Target, the C2 domain of mouse synaptotagmin-like protein 2: NRGEMKLALQYVPEPSPGKKLPTTGEVHIWVKECLDLPLLRGSHLNSFVKCTILPDTSRKSRQKTRAVGKTTNPVFNHTMVYDGFRPEDLMEACVELTVWDHYKLTNQFLGGLRIGFGTGKSYGTEVDWM

Starting antibody Fv, numbered sequentially along each chain: VH: EVQLEQSGAELMKPGASVKISCKATGYTVVYNETEWIKQRPGHSLEWIGEIYAIFGRIYYNEKVKGKVTFTADASSNTAYMQLSSLTSEDSAVYYCAREDDGFAYWGQGTTLTVSS VL: DIELTQSPATLSVTPGDSVSLSCRASQSIDNYLHWYQQKSHESPRLLIKYADELESGIPSRFSGSGSGTDFTLSINSVETEDFGVYFCQQDGGSPWTFGGGTKLDIK

Folding the sequences together gives this model.
Amino acid sequence: NRGEMKLALQYVPEPSPGKKLPTTGEVHIWVKECLDLPLLRGSHLNSFVKCTILPDTSRKSRQKTRAVGKTTNPVFNHTMVYDGFRPEDLMEACVELTVWDHYKLTNQFLGGLRIGFGTGKSYGTEVDWM
Amino acid sequence: EVQLEQSGAELMKPGASVKISCKATGYTVVYNETEWIKQRPGHSLEWIGEIYAIFGRIYYNEKVKGKVTFTADASSNTAYMQLSSLTSEDSAVYYCAREDDGFAYWGQGTTLTVSS
Amino acid sequence: DIELTQSPATLSVTPGDSVSLSCRASQSIDNYLHWYQQKSHESPRLLIKYADELESGIPSRFSGSGSGTDFTLSINSVETEDFGVYFCQQDGGSPWTFGGGTKLDIK
């Protein structure tokens, strides 16, 4: 068992009263919490979530939560916001979420998942938690 | 503790292919992004591309599309870069690096010499 | 591609001097600019990430500043171990690119 992540995705359209430019909106990814994360170090986790929206054309596509220590059930309550998305862009968009343990000078992978809005794939058994 | 160990220097003829290895210690290579970088003598560094094997995500710099192929092997914890149809322009030191808020960890480099 | 222009190309100094190295981007890259040190026959080492964040294990005499297009790496009181080539690198726009380098030489 690799644990679970509780999250929600939402597209928030932007009003376009002038209609001179293409209407864009925001992709919101609410990362609420993780449950039952694996212990790598025996007694402590200091975990955080990295979020990457694809296609990744700059490191601006990456955001992360703060680290939450001393629990295998961290509560992040963090919303990642990505702007500049047109509704038609969602069909090619994909969100990669990975969970890491930050210990001293290094980050160790705890698990991950990929959620598509259209052509993206869930990598449950292959890409989820180790 | 984190280390990247690359395969040794290569002397190759034009038209051949070569595969450079990058073995990781202290972390799992397929769960992390591996970057490949080229440095020709007297030149700056050139980003070749990136592989993130667990998600099947591979990016190549457009300048090297068709020249390079990235792979990774989970059982040996090793990333690979294959260069094909070698020319003298491919003579360089090649680095692998782990992306972790920048290119945080680098291999020692692999010198490739393509002699006409 | 986003070009990074480093200046000066070479900087000759005496240990104890304080120096500043410039990196200028051809378009805004916000703070997505990182600095590396490369000594002779070694691989690069990450010094500064995101323009101004000191990487773990790097001496505090190194600092970075800037945003947008103009970036500076500062070394306060250069030590003999600091001589080498310094590169800036951007990941604010694909493909990732490096500057041409500034060589820091002993006078």
């Amino acid at each position: 068992n690799r644990g679970e992540m509780k999250l929600a995705l939402q597209y928030v359209p932007e009003p376009s009263p002038g209609k001179k430019l293409p209407t864009t909106g925001e992709v919101h990814i609410w990362v609420k919490e993780c449950l039952d994360l694996p212990l790598l170090r025996g007694s402590h986790l200091n975990s955080f979530v990295k979020c990457t929206i694809l296609p990744d054309t700059s490191r601006k596509s990456r955001q992360k939560t703060r680290a939450v220590g001393k629990t295998t059930n961290p509560v992040f309550n963090h919303t990642m916001v990505y702007d500049g998305f047109r509704p038609e862009d969602l069909m090619e968009a994909c969100v990669e979420l990975t969970v890491w343990d930050h210990y001293k000078l290094t980050n160790q992978f705890l698990g991950g998942l990929r959620i598509g809005f259209g052509t993206g794939k869930s990598y449950g058994t292959e890409v989820d938690w180790m | 503790e984190v280390q990247l160990e690359q395969s040794g220097a290569e002397l190759m003829k034009p038209g051949a292919s070569v595969k450079i290895s990058c073995k990781a210690t202290g972390y799992t290579v397929v769960y992390n992004e591996t970057e490949w970088i080229k440095q020709r003598p007297g030149h700056s560094l050139e980003w070749i591309g990136e592989i993130y094997a667990i998600f099947g995500r591979i990016y190549y710099n457009e300048k090297v599309k068709g020249k390079v192929t990235f792979t990774a092997d989970a059982s040996s914890n090793t990333a690979y870069m294959q260069l094909s149809s070698l020319t003298s322009e491919d003579s360089a030191v090649y680095y692998c690096a782990r992306e972790d808020d920048g290119f945080a960890y680098w291999g020692q480099g692999t010198t490739l010499t393509v002699s006409s | 591609d986003i070009e990074l222009t480093q200046s000066p190309a070479t900087l000759s100094v005496t240990p104890g001097d304080s120096v500043s190295l410039s990196c200028r981007a051809s378009q805004s890259i916000d703070n997505y600019l990182h600095w590396y040190q490369q000594k002779s026959h070694e691989s690069p080492r990450l010094l500064i990430k995101y323009a101004d964040e000191l990487e773990s294990g790097i001496p505090s005499r190194f600092s970075g500043s800037g945003s947008g297009t103009d970036f500076t790496l500062s070394i306060n009181s250069v030590e003999t171990e600091d001589f080498g080539v310094y590169f800036c690198q951007q990941d604010g726009g694909s493909p990732w690119t490096f500057g041409g380098g500034t060589k820091l030489d002993i006078k």

The site spans a strand surface that includes Glu96, Thr98, Trp100, Phe109 and Arg114, and a basic stretch running from helical Arg59 and Lys60 to Arg62 and Lys64. Residues with no chain label belong to the target. All structures and binding effects here come from prediction, and none is measured.

In trial 1, heavy-chain R57Y strongly disfavors predicted binding compared with the starting design. The original CDR-H2 arginine lies against Leu54 and forms a salt bridge with Glu96, despite the nearby positive charges of Arg62 and Arg114. Tyrosine cannot keep that ion pair, which may explain why the variant has no reliable placement on the target.

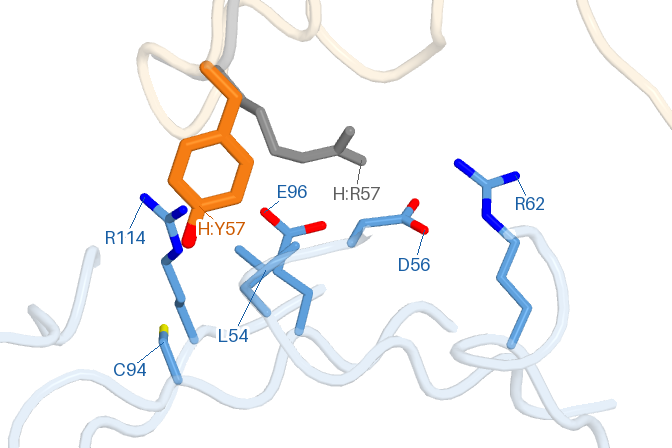
Heavy-chain R57Y, overlaid on the earlier pose near Leu54, Arg62, Glu96 and Arg114, with the old side chain gray, the new one orange and target residues blue. Throughout, dashed lines are the polar contacts of just the one model drawn; the text counts only contacts that most of the models share.

For trial 2, light-chain W96F, we expect stronger binding than the starting design's. The CDR-L3 tryptophan spreads across Thr57, Ser58 and Arg59, while phenylalanine keeps only Arg59. Heavy-chain Tyr59 moves from Asp56 to Thr57, light-chain Ser94 gains a hydrogen bond to Thr57, and light-chain Asp91 loses its salt bridge with Arg59. The smaller ring may let its neighbors settle better around the target loop. This becomes the best design so far.

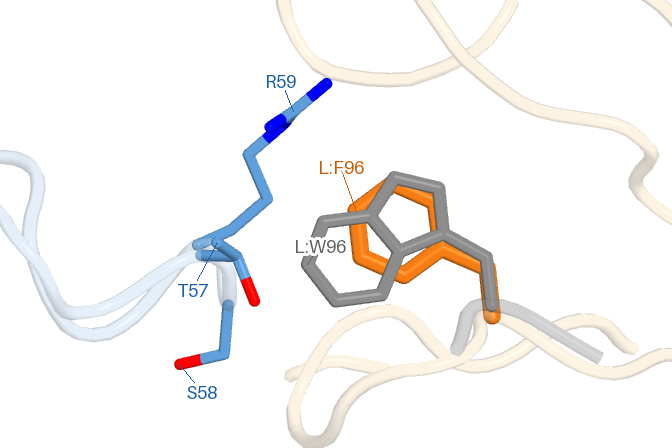
Light-chain W96F beside Thr57, Ser58 and Arg59.

According to the prediction, trial 3, heavy-chain R57K, binds far worse than the best design so far. Lysine keeps the positive charge, yet the complex has no dependable arrangement. Charge alone seems insufficient: arginine's longer reach and flat guanidinium group may be needed to pair with Glu96 while covering Leu54.

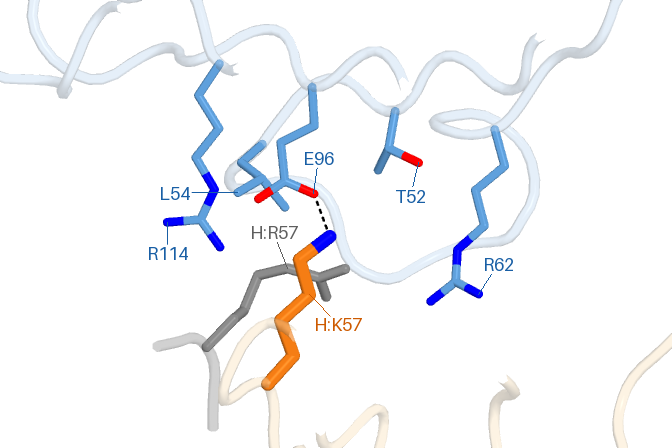
Heavy-chain R57K near Leu54, Arg62, Glu96 and Arg114.

Carrying heavy-chain D101G, the modelled complex in trial 4 appears much less stable than the best design so far. The CDR-H3 aspartate forms a salt bridge with Lys64, and glycine makes no lasting contact. Losing that charge pair is the likely cost, perhaps compounded by a looser loop.

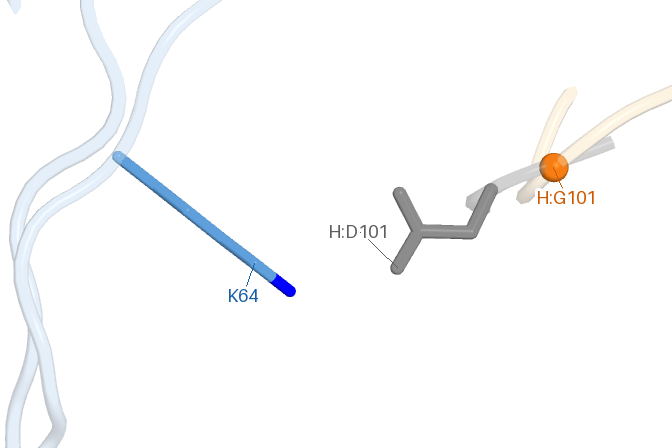
Heavy-chain D101G beside Lys64.

Trial 5, light-chain S28T, leaves predicted binding about level with the best design so far. Serine and threonine both only graze Lys60 from CDR-L1, so the added methyl group probably has little to act on. The serine stays.

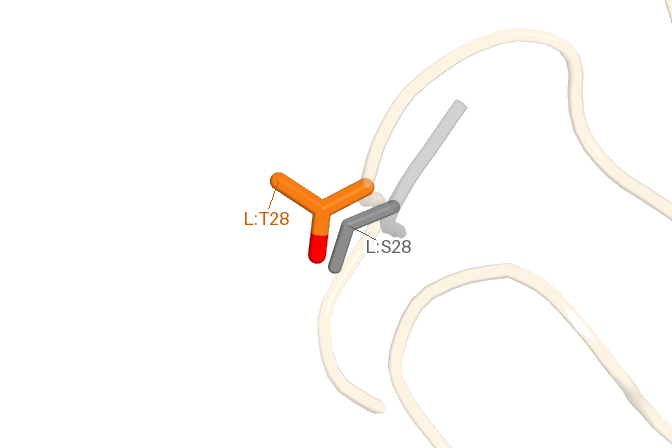
Light-chain S28T, with no target residue close enough to be drawn.

Our calculations indicate that trial 6, heavy-chain F55L, strongly disfavors complex formation relative to the best design so far. The CDR-H2 phenylalanine rests on Glu96, Thr98, Leu113 and Arg114, and its backbone hydrogen-bonds to Arg114. With leucine, the prediction finds no convincing binding mode. Hydrophobicity is retained, which suggests that the ring's size and flat shape matter.

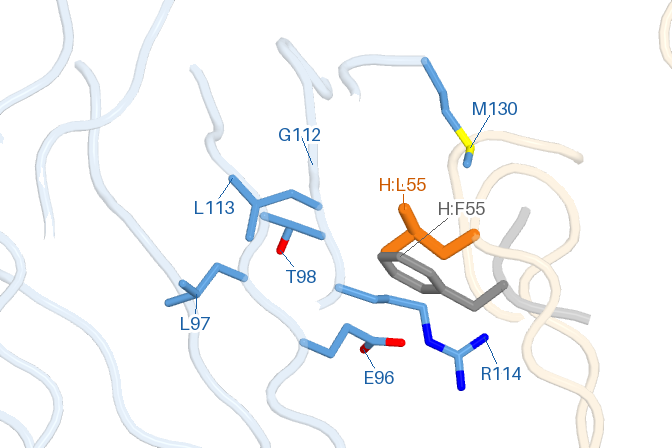
Heavy-chain F55L among Glu96, Thr98, Leu113, Arg114 and Met130.

In trial 7, heavy-chain F55K greatly weakens predicted binding against the best design so far. Lysine could in principle pair with Glu96, but it gives up the ring's broad surface and brings positive charge close to Arg114. The variant's position on the target is uncertain, so these reasons remain inferences.

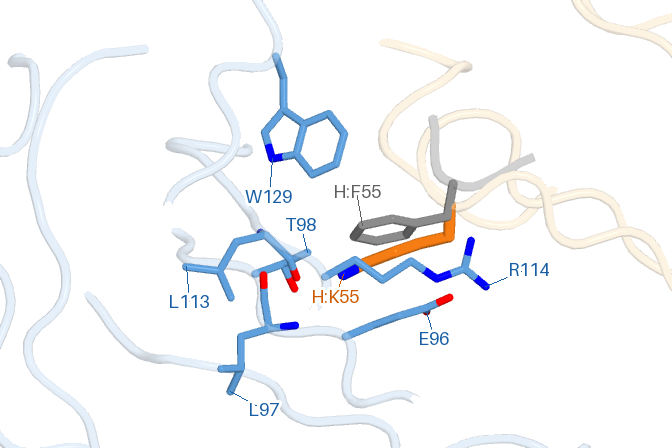
Heavy-chain F55K, overlaid on the earlier pose near Glu96, Thr98, Leu113 and Arg114.

For trial 8, heavy-chain Y31H, we expect stronger binding than that of the best design so far. Both rings pack against Phe109 from CDR-H1. The smaller imidazole may fit more comfortably, but the contacts do not explain the gain. The mutation is carried forward with light-chain W96F.

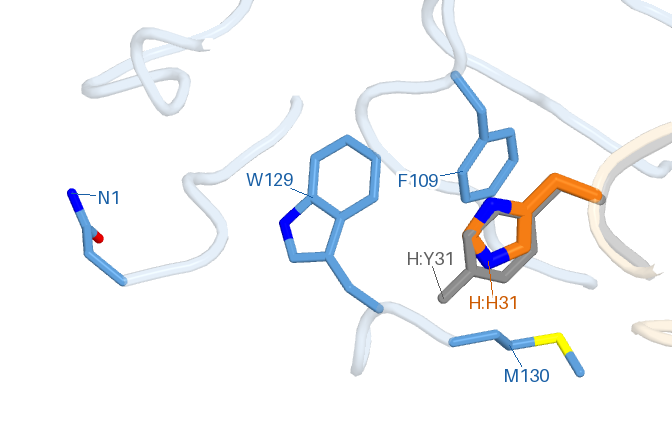
Heavy-chain Y31H near Phe109, Trp129 and Met130.

Trial 9, heavy-chain D101S, is predicted to bind worse than the best design so far. Serine offers a hydroxyl but no charge, and it holds no persistent contact in place of the Lys64 salt bridge. Since serine and glycine both fall short, the carboxylate is probably what counts.

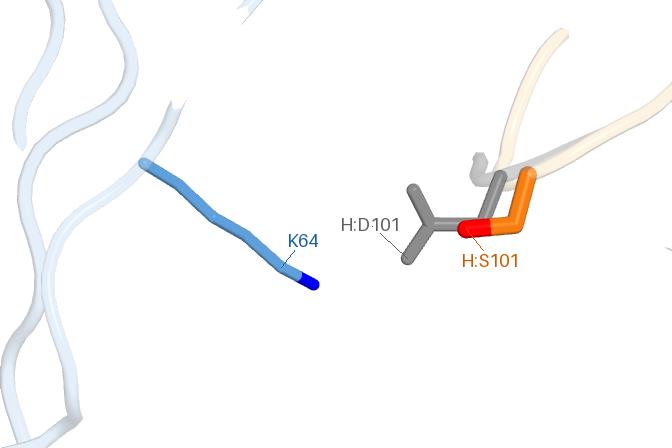
Heavy-chain D101S beside Lys64.

With heavy-chain F55N, the modelled complex in trial 10 looks far less stable than the best design so far. Asparagine hydrogen-bonds to Glu96 and still touches Arg114, but loses the backbone hydrogen bond and the packing on Thr98, Leu113 and Met130, which the ring also reaches by now. The antibody shifts, heavy-chain Ile54 leaves Met130, and heavy-chain Arg57 loses its salt bridge with Glu96. The ring apparently helps hold the rest of CDR-H2 in place.

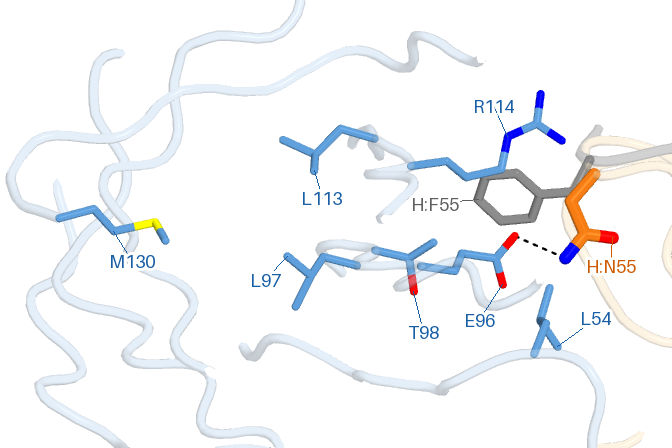
Heavy-chain F55N among Glu96, Thr98, Leu113, Arg114 and Met130.

Trial 11, light-chain Y32F, moves predicted binding in neither direction from the best design so far. Either ring lies against Arg59 and Lys60, suggesting that the aromatic face does the work and the hydroxyl adds little. The tyrosine stays.

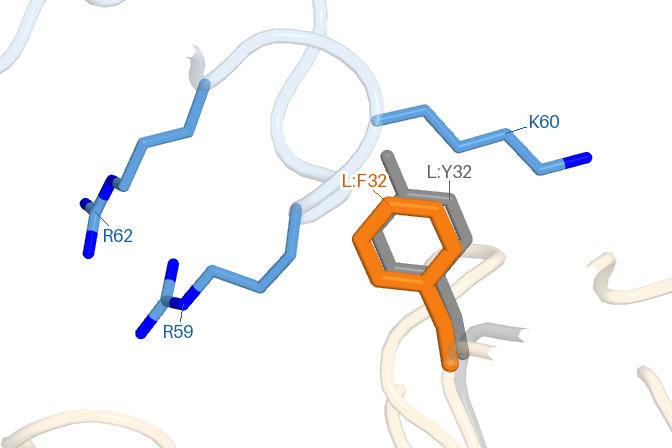
Light-chain Y32F near Arg59, Lys60 and Arg62.

The calculations for trial 12, heavy-chain F55P, indicate much poorer complex formation than for the best design so far, with no trustworthy docking. Like the other replacements here, proline lacks the aromatic surface that covers the target's strands. It also constrains the backbone, possibly disturbing the hydrogen bond to Arg114.

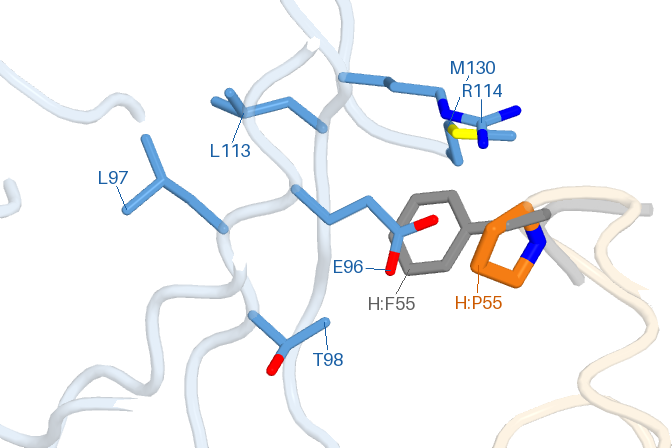
Heavy-chain F55P, overlaid on the earlier pose near Glu96, Thr98, Leu113 and Arg114.

In trial 13, light-chain G93S has about the same predicted binding as the best design so far. This CDR-L3 position only brushes Ser58 with either residue, so there seems to be room for a small side chain but little to gain. The glycine stays.

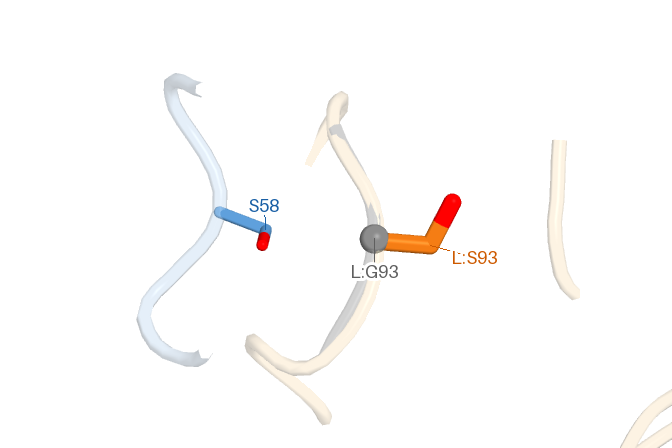
Light-chain G93S beside Ser58.

For trial 14, heavy-chain E33I, we expect stronger binding than that of the best design so far. The CDR-H1 glutamate forms a salt bridge with Arg62, whereas isoleucine makes only glancing contact with Arg59 and Arg62. Heavy-chain Glu99 still pairs with Arg62, and heavy-chain Asp100 gains a salt bridge with Lys50. Removing one carboxylate from a crowded acidic group may let the others align better. The mutation is kept.

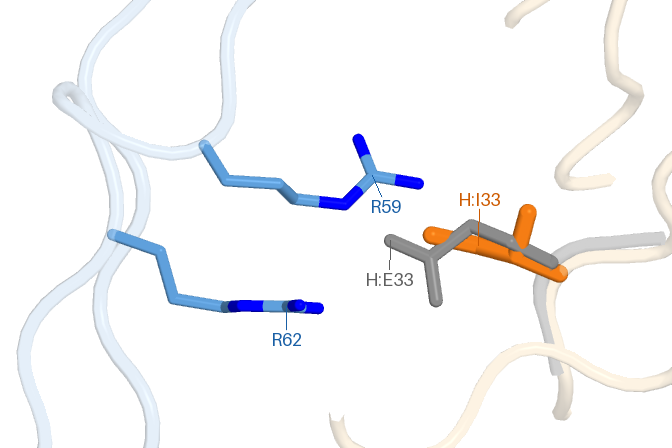
Heavy-chain E33I near Arg59 and Arg62.

The overall best design combines light-chain W96F with heavy-chain Y31H and E33I. It is predicted to bind far better than the starting design, with a confidently modelled interface.

Final design: VH: EVQLEQSGAELMKPGASVKISCKATGYTVVHNITEWIKQRPGHSLEWIGEIYAIFGRIYYNEKVKGKVTFTADASSNTAYMQLSSLTSEDSAVYYCAREDDGFAYWGQGTTLTVSS VL: DIELTQSPATLSVTPGDSVSLSCRASQSIDNYLHWYQQKSHESPRLLIKYADELESGIPSRFSGSGSGTDFTLSINSVETEDFGVYFCQQDGGSPFTFGGGTKLDIK

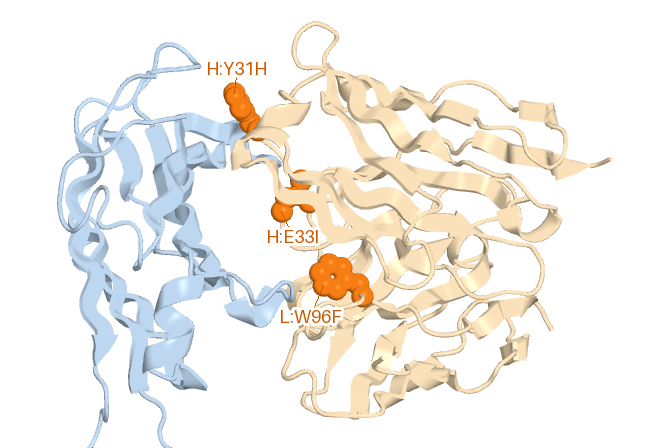
The whole final complex, with the target pale blue, the antibody pale orange and side chains that differ from the start as orange spheres.

For this target, the predictions favor a broad aromatic ring at heavy-chain 55 over Thr98, Leu113 and Arg114, arginine at heavy-chain 57 facing Glu96, and aspartate at heavy-chain 101 facing Lys64. They favor the smaller rings of heavy-chain His31 against Phe109 and light-chain Phe96 against Arg59, and isoleucine over glutamate at heavy-chain 33. Heavy-chain Glu35, Glu50, Glu99 and Asp100 and light-chain Asp30 meet the target's basic residues in the model, though no trial tests them. Light-chain 28, 32 and 93 tolerate the conservative changes tried. The changes to avoid are a nonaromatic residue at heavy-chain 55, replacing heavy-chain Arg57 even with lysine, and removing the negative charge opposite Lys64.